# Shaping a nanobody against a leucine-rich repeat protein

The starting design is a 126-residue nanobody (VHH) that sits against a patch of loops and short strands on a leucine-rich repeat domain-containing protein from Flavobacteriia. Every structure and binding outcome described here is a computational prediction, with no measurement behind it.

Target sequence: MPELNDAGLAYYLRDVIGINMLDLNETEITNEAIKILTTLLYIDELQLKGCVKIDDACIPDLNKLVSLKFLHLKDTSITIDGILQLKDLTDLSTLLFSVDDIAVIKDKMLLLQEMLPDCNFVVNGTPYVF

Starting nanobody: EVQLVESGGGLVQAGDSLRLSCTASGRTSSIKLMAWFRQAPGKEREFVSVISIVTGKTDYADSVRGRFSISADSAKNTVYLQMNSLKPEDTAVYYCAVVPSPRVVRRRLEGAADHWGQGTQVTVSS

The predicted pose of the binder on its target:
């Protein structure tokens, strides 16, 4: 689905009410696609690796996807400050994301661990060790 | 195993309201989706409404949207269907069902359910 954009996603999901896993890696979707996903009755796994048009503006909508167990945000424009707002994703067991400088995020990672204590974090492709 | 028991059906006049209940028992912890279906005499069973037990989000058949409301009380393992502004064409046996959550679930859930209640009759007279 390499050319997939927001309109293509809306068409694909037009008669879908729930989905276990949705792979949107490396697609042309924007923050508006996340709003489309909020119409699903459930989604368990969402992969957004390399979706460069997605940034922190989608965080309120991501936070509505409360059934997520797996969320892949590596190589998006989402920041750790945005990720710290995902407080409603309490079922999340795995969260993958990237940061510019891993050496300076320890305090924010401790806050994230407190917020999502049962979640495993993978930062810049490597499991984060506390 | 899951067992489903519906209640709340009856005979009412056009324009009236009814509230159906469905209580689930047994192995209910894996249930994600519960739905109401209905079957009028001589017709195929049709989808009415669905709710996600996990997210609380809902969906409805076009014929009932705006008139019917589905809700859940997870503490009581119970799903409700509030039916307002009833019409004679709503006359049917109403079934509660558990819907499996495969890779993709599409609207029009007929044939998708794997556990059914016995049904409760709703009759709407003119």
């Amino acid at each position: 689905m390499p050319e997939l954009n927001d309109a293509g996603l809306a068409y694909y999901l037009r008669d879908v009410i729930g989905i276990n896993m949705l792979d949107l890696n490396e697609t042309e979707i924007t923050n508006e696609a996340i709003k489309i996903l909020t119409t699903l009755l459930y989604i368990d796994e969402l992969q957004l690796k390399g979706c460069v048009k997605i940034d922190d503006a989608c965080i309120p909508d991501l936070n509505k996807l409360v059934s997520l167990k797996f969320l892949h945000l590596k190589d998006t424009s989402i920041t750790i400050d945005g990720i710290l707002q995902l407080k409603d994703l309490t079922d999340l067991s795995t969260l993958l994301f990237s940061v510019d400088d891993i050496a300076v995020i320890k305090d924010k990672m401790l806050l994230l661990q407190e917020m999502l204590p049962d979640c495993n974090f993978v930062v810049n492709g490597t499991p984060y060790v506390f | 195993e899951v067992q489903l028991v519906e209640s709340g059906g009856g005979l009412v006049q056009a324009g009236d309201s009814l509230r159906l209940s469905c209580t689930a028992s047994g192995r209910t912890s894996s249930i994600k989706l519960m739905a109401w279906f209905r079957q009028a005499p001589g017709k195929e069973r049709e989808f009415v409404s669905v709710i996600s037990i996990v997210t609380g989000k809902t969906d409805y058949a076009d014929s009932v949207r705006g008139r019917f409301s589905i809700s859940a009380d997870s503490a009581k393992n119970t799903v409700y269907l509030q039916m307002n502004s009833l019409k004679p064409e709503d006359t049917a046996v109403y079934y509660c069902a558990v819907v499996p959550s495969p890779r993709v679930v599409r609207r029009r859930l007929e044939g998708a359910a794997d556990h059914w209640g016995q049904g409760t009759q709703v009759t709407v007279s003119s």

Residues are numbered sequentially along each chain, without an antibody numbering scheme. The nanobody's third binding loop, CDR3, runs along target residues D15 to N20. Binder residues S101, P102, R103, V105 and R107 hydrogen-bond to this stretch through their backbones, while R106 forms a salt bridge with target D15. Binder V104 packs against target V16 and I19, and binder L109 against target I17.

The other two loops gather around target L41 and Y42. In CDR1, L33 touches both, and K32 pairs with target D44. In CDR2, V50, S52, T55 and K57 surround target L41, while V54 rests on target S67.

Each trial applies one or more swaps to the baseline, the best design up to that point, and is compared with it.

## Trial 1: S101G, V105A, R106Y and L109N

With S101G, V105A, R106Y and L109N together in CDR3, predicted affinity is much lower. The variant has no reliable docked position, so only the old contacts can guide an explanation.

Binder V105 packs against target I17, G18 and Y42, and alanine offers less surface for that job. Tyrosine lacks the charge that R106 presents to target D15, asparagine puts a polar group where L109 meets target I17, and glycine makes the loop more flexible. Any of these could contribute, and the starting design remains the baseline.

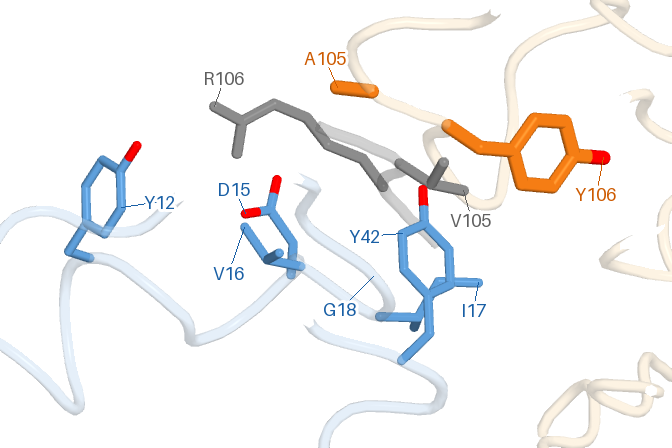
V105A and R106Y near target D15, I17 and Y42, with the variant laid onto the earlier pose, old side chains in gray, new ones in orange and target residues in blue. Throughout, dashed lines are the polar contacts of just the one model drawn; the text follows the consensus of the predictions, so the two can differ.

## Trial 2: K57D

The single CDR2 swap K57D ranks far worse and is discarded. In the baseline, binder K57 hydrogen-bonds to the backbone of target T38 and L40 and lies against L41.

Lysine suits such a site because its long chain can cover a hydrophobic neighbor while its amino group donates hydrogen bonds to carbonyl oxygens. Aspartate is short, negative and unable to donate in the same way. That mismatch is a likely cause, although no dependable pose emerges to confirm it.

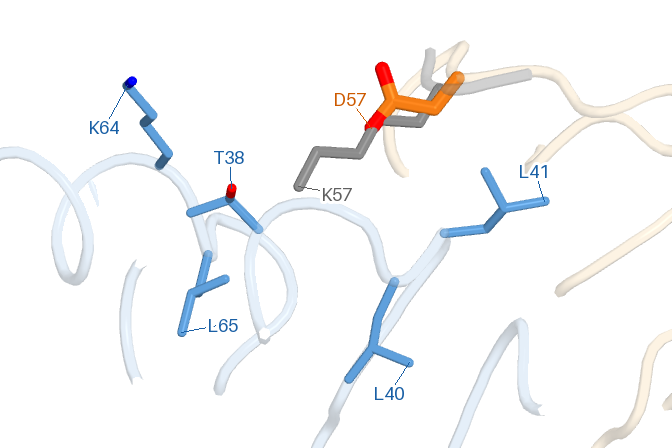
K57D beside target T38, L40 and L41.

## Trial 3: V50F

V50F, also in CDR2, is expected to reduce affinity sharply. Binder V50 packs against target L41, and the phenylalanine variant cannot be placed on the target with confidence.

Both side chains are hydrophobic, which points to size or shape as the problem. Several binder residues already crowd around L41, perhaps leaving no room for a rigid ring. Valine stays.

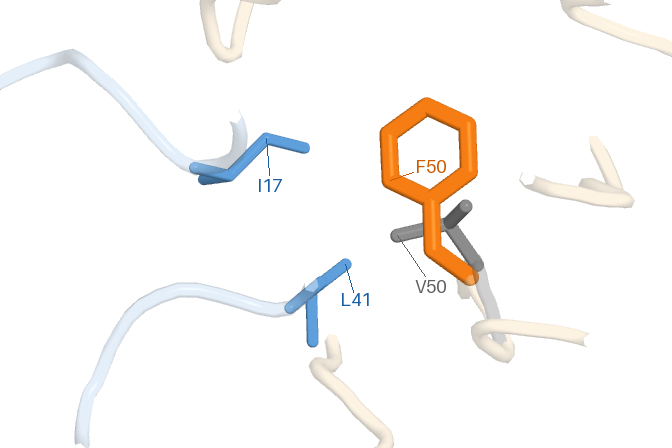
V50F with target I17 and L41.

## Trial 4: L33I, K57R, S101R and R103Y

Combining L33I, K57R, S101R and R103Y across all three loops gives a design that ranks worse, so the baseline holds. Its binding geometry is uncertain.

The swaps reshape the binder's contact with target L41 and Y42, put a broader charged group next to the backbone of target T38 and L40, and change two residues whose backbones bond to target N20. Arginine keeps the charge of K57, but a grouped trial cannot show whether that swap is tolerated.

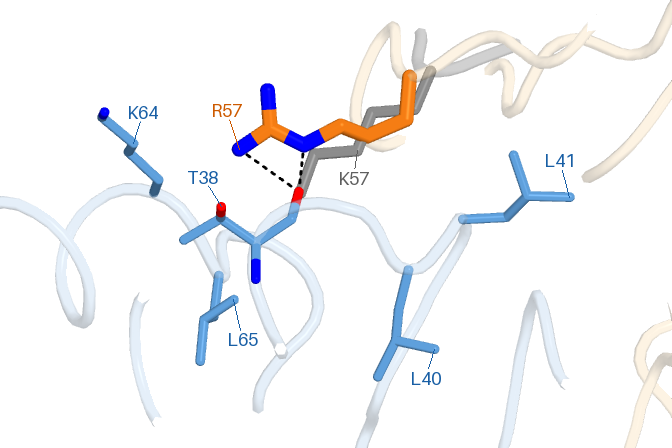
K57R near target T38, L40 and L41.

## Trial 5: L33I

When L33I is made alone, predicted affinity is lower, and the swap is dropped. Binder L33 packs against target L41 and Y42, whereas the isoleucine variant finds no trustworthy pose.

Isoleucine has the same atoms as leucine but branches closer to the backbone, so it may fit these two target side chains less well. This swap could account for the previous trial's decline, though that does not clear its companions.

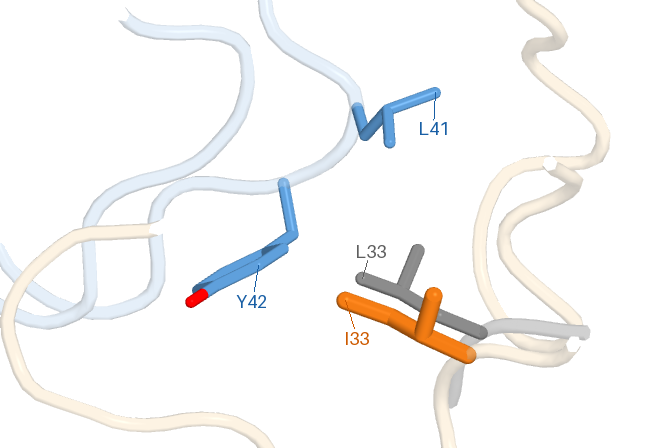
L33I next to target L41 and Y42.

## Trial 6: V105K

Placing V105K in the middle of CDR3 is expected to reduce affinity. Binder V105 forms backbone hydrogen bonds with target I17 and G18 and packs against both, as well as Y42. Lysine gives up these contacts and lies against target D15 and V16 instead.

The neighbors shift too: binder V104 leaves target V16, and binder R103 trades its backbone bond with target N20 for a hydrogen bond to Y12. A compact, β-branched valine probably supports the strand-like pairing better than a long, charged side chain does. The baseline is unchanged.

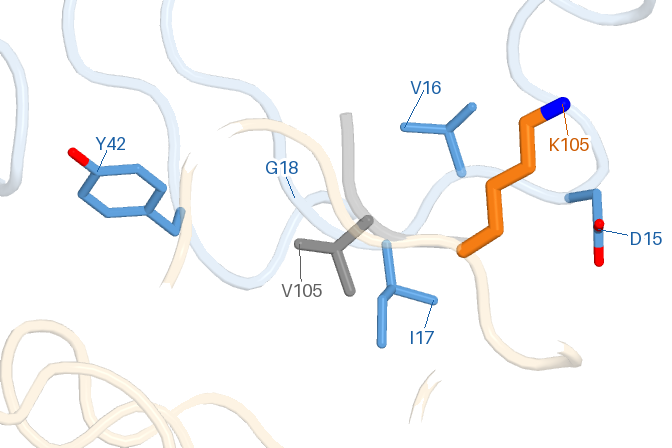
V105K among target D15, V16, I17, G18 and Y42.

## Trial 7: R106Q

The CDR3 swap R106Q ranks worse and is not kept. Binder R106 both packs against target D15 and forms a salt bridge with it. Glutamine still touches D15 and also reaches V16, but it carries no charge. The added packing apparently does not make up for the missing attraction to the aspartate.

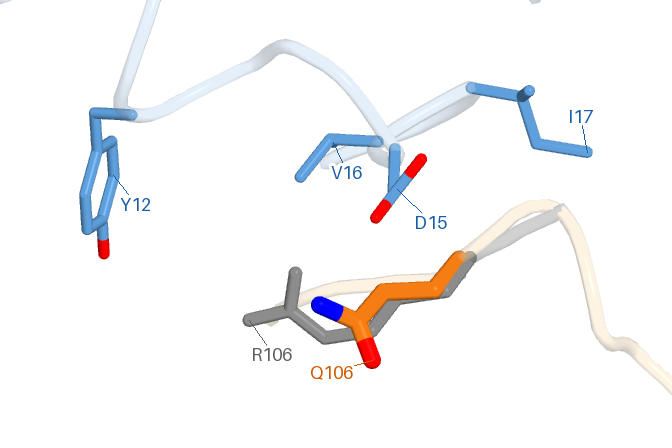
R106Q near target D15 and V16.

## Trial 8: T55S, P102F, R103I and R106M

Predicted affinity is far lower for the set T55S, P102F, R103I and R106M, which is discarded. No credible complex is available to inspect.

Serine keeps the hydroxyl of binder T55, which hydrogen-bonds to the backbone of target L41, but lacks a methyl group that may help it pack on V66. Phenylalanine and isoleucine put hydrophobic bulk beside the polar target N20, and methionine removes the charge facing target D15. Their individual effects cannot be separated.

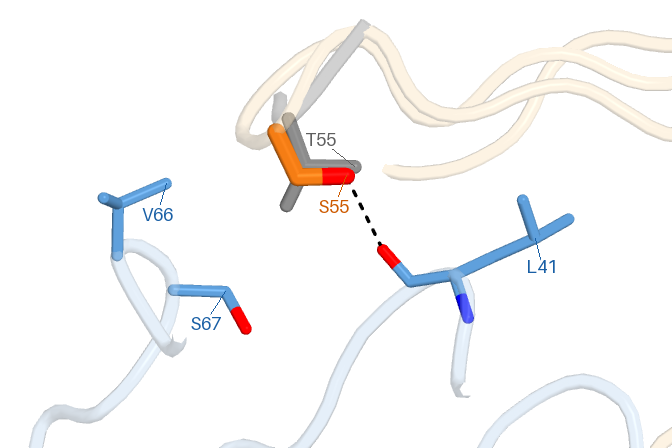
T55S with target L41, V66 and S67.

## Trial 9: L33V, D59T, R103Y and V104I

A variant carrying L33V, D59T, R103Y and V104I ranks far worse, leaving the baseline in place. Its position on the target is unresolved.

Valine is shorter than binder L33 and branches early, like the isoleucine tried there, so poorer packing on target L41 and Y42 is plausible. However, V104I also adds bulk against target V16 and I19, and R103Y introduces a ring near target N20. Binder D59 only grazes target I17 and L41, so its contacts offer little guidance.

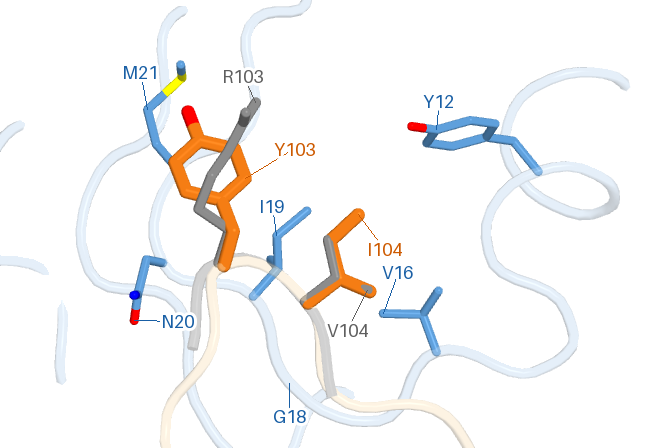
V104I and R103Y near target V16, I19 and N20.

## Trial 10: P102A

P102A, in CDR3, is expected to enhance affinity and becomes the baseline. The backbone of binder P102 hydrogen-bonds to target N20 and Y42, and alanine retains only the Y42 bond. Elsewhere, binder R106 loses its salt bridge with target D15, and binder L109 eases away from target I17.

These losses do not explain the gain. Removing the proline ring may let the loop adopt a less strained shape, but that is conjecture.

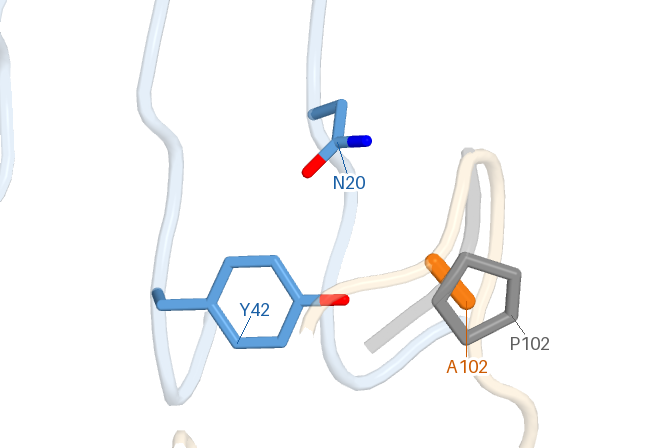
P102A beside target N20 and Y42.

## Trial 11: R103E

Adding the charge reversal R103E to the new baseline leaves predicted affinity lower, so this variant is set aside. Binder R103 makes a backbone hydrogen bond with target N20, while the glutamate loses that bond and packs against target I19.

Binder V104 moves off target V16 and I19 and forms backbone bonds with I17 and G18, and binder V105 loses its bond to I17. The loop seems to slip along the target strand, which may matter more than the charge itself.

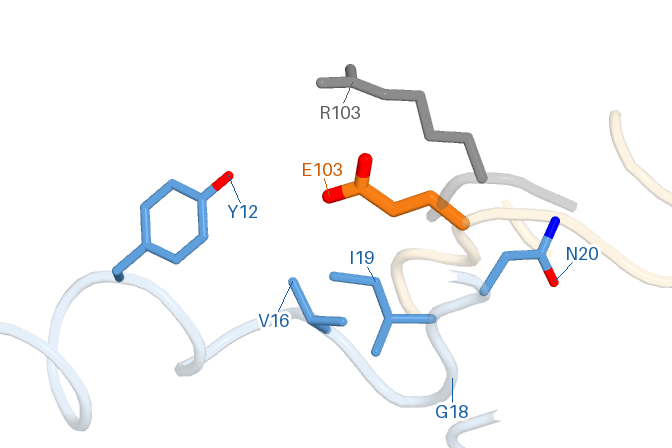
R103E near target G18, I19 and N20.

## Trial 12: V54S, R103E, R108D and L109I

Together, V54S, R103E, R108D and L109I rank better, and all four are carried forward. This time binder E103 preserves the backbone bond with target N20. Binder I109 packs against target I17, which the leucine had only brushed, and the salt bridge between binder R106 and target D15 returns.

Meanwhile, binder A102 loses its bond to target Y42, and S54 makes only glancing contact where valine rested on target S67. Position 108 has no lasting target contact before or after. No single swap can take the credit, but the contrast with R103E alone suggests that the glutamate's effect depends on its surroundings.

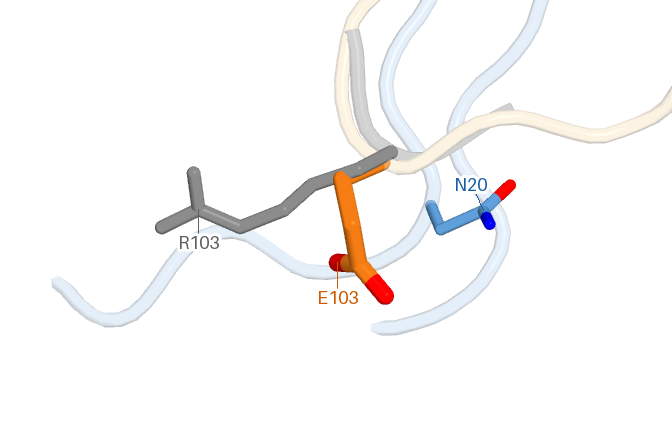
R103E with target N20.

## Trial 13: P100M

With the CDR3 swap P100M, predicted affinity is higher, and the variant takes over as the baseline. Neither proline nor methionine makes steady contact with the target here.

The differences appear elsewhere. Binder E103 gains another hydrogen bond to target N20 as binder S101 loses one, and binder K32 no longer sits close to the like-charged target K69. The benefit is probably indirect, arising from how the loops settle.

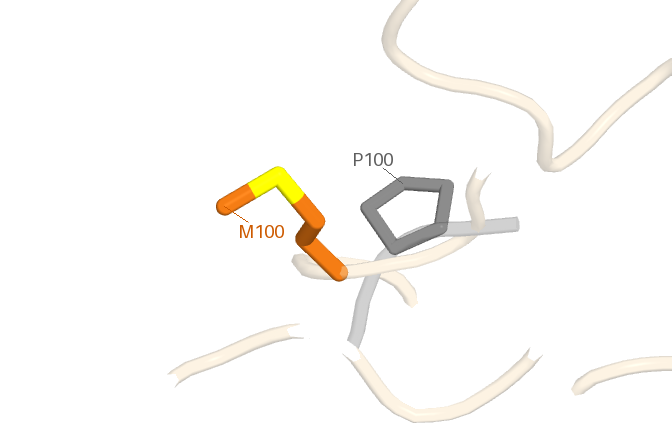
P100M, with no target residue close enough to be drawn.

## Trial 14: V105P

The swap V105P ranks far worse and is rejected. Binder V105 pairs its backbone with target I17 and G18 and packs on I17, whereas proline only skims target D15 and I17. Binder E103 also loses its hydrogen bonds to target N20, and new contacts from S101 and A102 evidently fail to compensate.

Proline has no backbone NH to donate and fits poorly within a strand. As with lysine at this position, the decline accompanies a loss of backbone pairing.

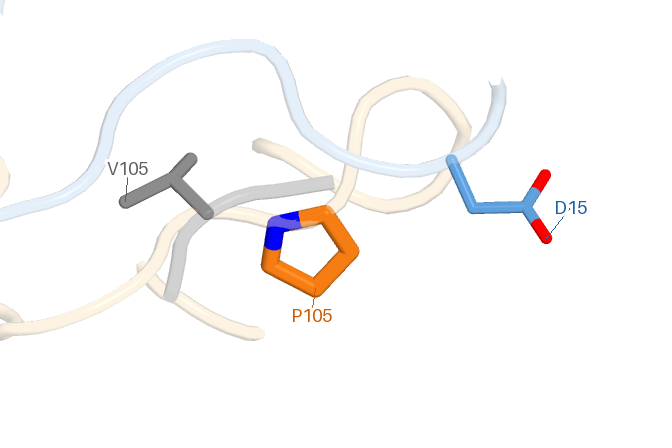
V105P near target D15, with the old binder laid onto the new pose.

## Trial 15: K32Q, K57H, R106N and I109M

K32Q, K57H, R106N and I109M are jointly expected to reduce affinity greatly, and none is kept. Binder Q32 still packs on target Y42 but lacks the lysine's salt bridge with D44 and its hydrogen bond to N20. Binder H57 keeps the contacts with target L40 and L41 but loses the bond to T38.

Binder N106 has no salt bridge with target D15, while M109 continues to pack on target I17. The missing charge pairs are plausible causes, though the swaps are not isolated here.

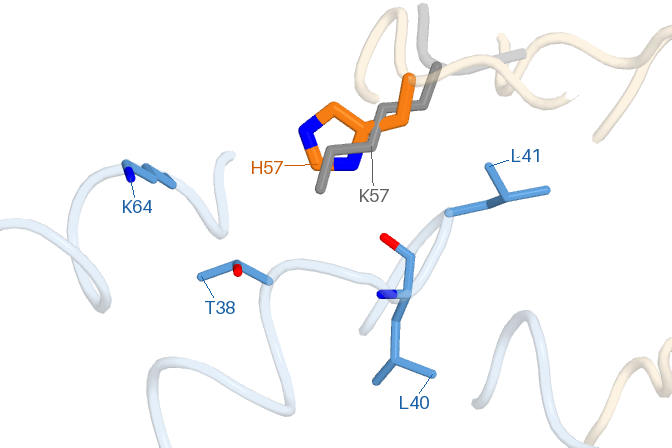
K57H beside target T38, L40 and L41.

## What the target favors

The best design is the one from trial 13, carrying V54S, P100M, P102A, R103E, R108D and L109I. It ranks far better than the start, and its interface is predicted with confidence.

Final nanobody: EVQLVESGGGLVQAGDSLRLSCTASGRTSSIKLMAWFRQAPGKEREFVSVISISTGKTDYADSVRGRFSISADSAKNTVYLQMNSLKPEDTAVYYCAVVMSAEVVRRDIEGAADHWGQGTQVTVSS

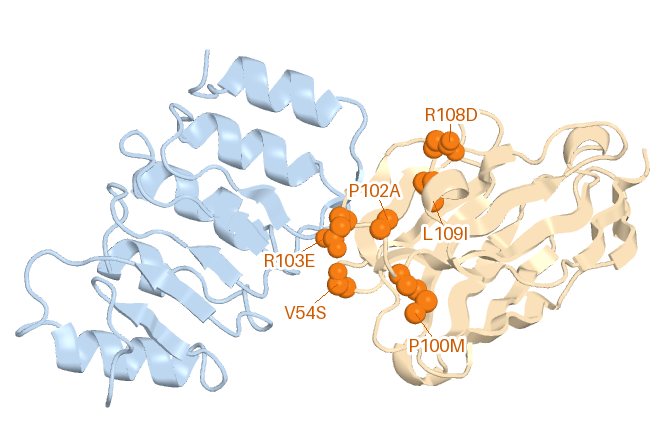
The final complex, with the target in pale blue, the binder in pale orange and the side chains that differ from the start as orange spheres.

The predictions favor a CDR3 whose backbone pairs with target D15 to N20 through binder positions 103, 105 and 107. Valine suits position 105, and the best design also packs V104 against target V16 and I19, and I109 against I17. Alanine at 102 and methionine at 100 are preferred to proline, while glutamate at 103 appears in an improved design only alongside other swaps.

Around target L41 and Y42, the predictions favor leucine at binder position 33 and a small hydrophobic residue at 50, with the hydroxyl-bearing S52 and T55 retained. Long, positive side chains serve the polar sites: K57 at the backbone of target T38 and L40, R106 at target D15 and, on less direct evidence, K32 at target D44.

The changes to avoid, by these predictions, are early branching at 33, an aromatic ring at 50, a short acidic residue at 57, loss of charge at 106, and lysine or proline at 105.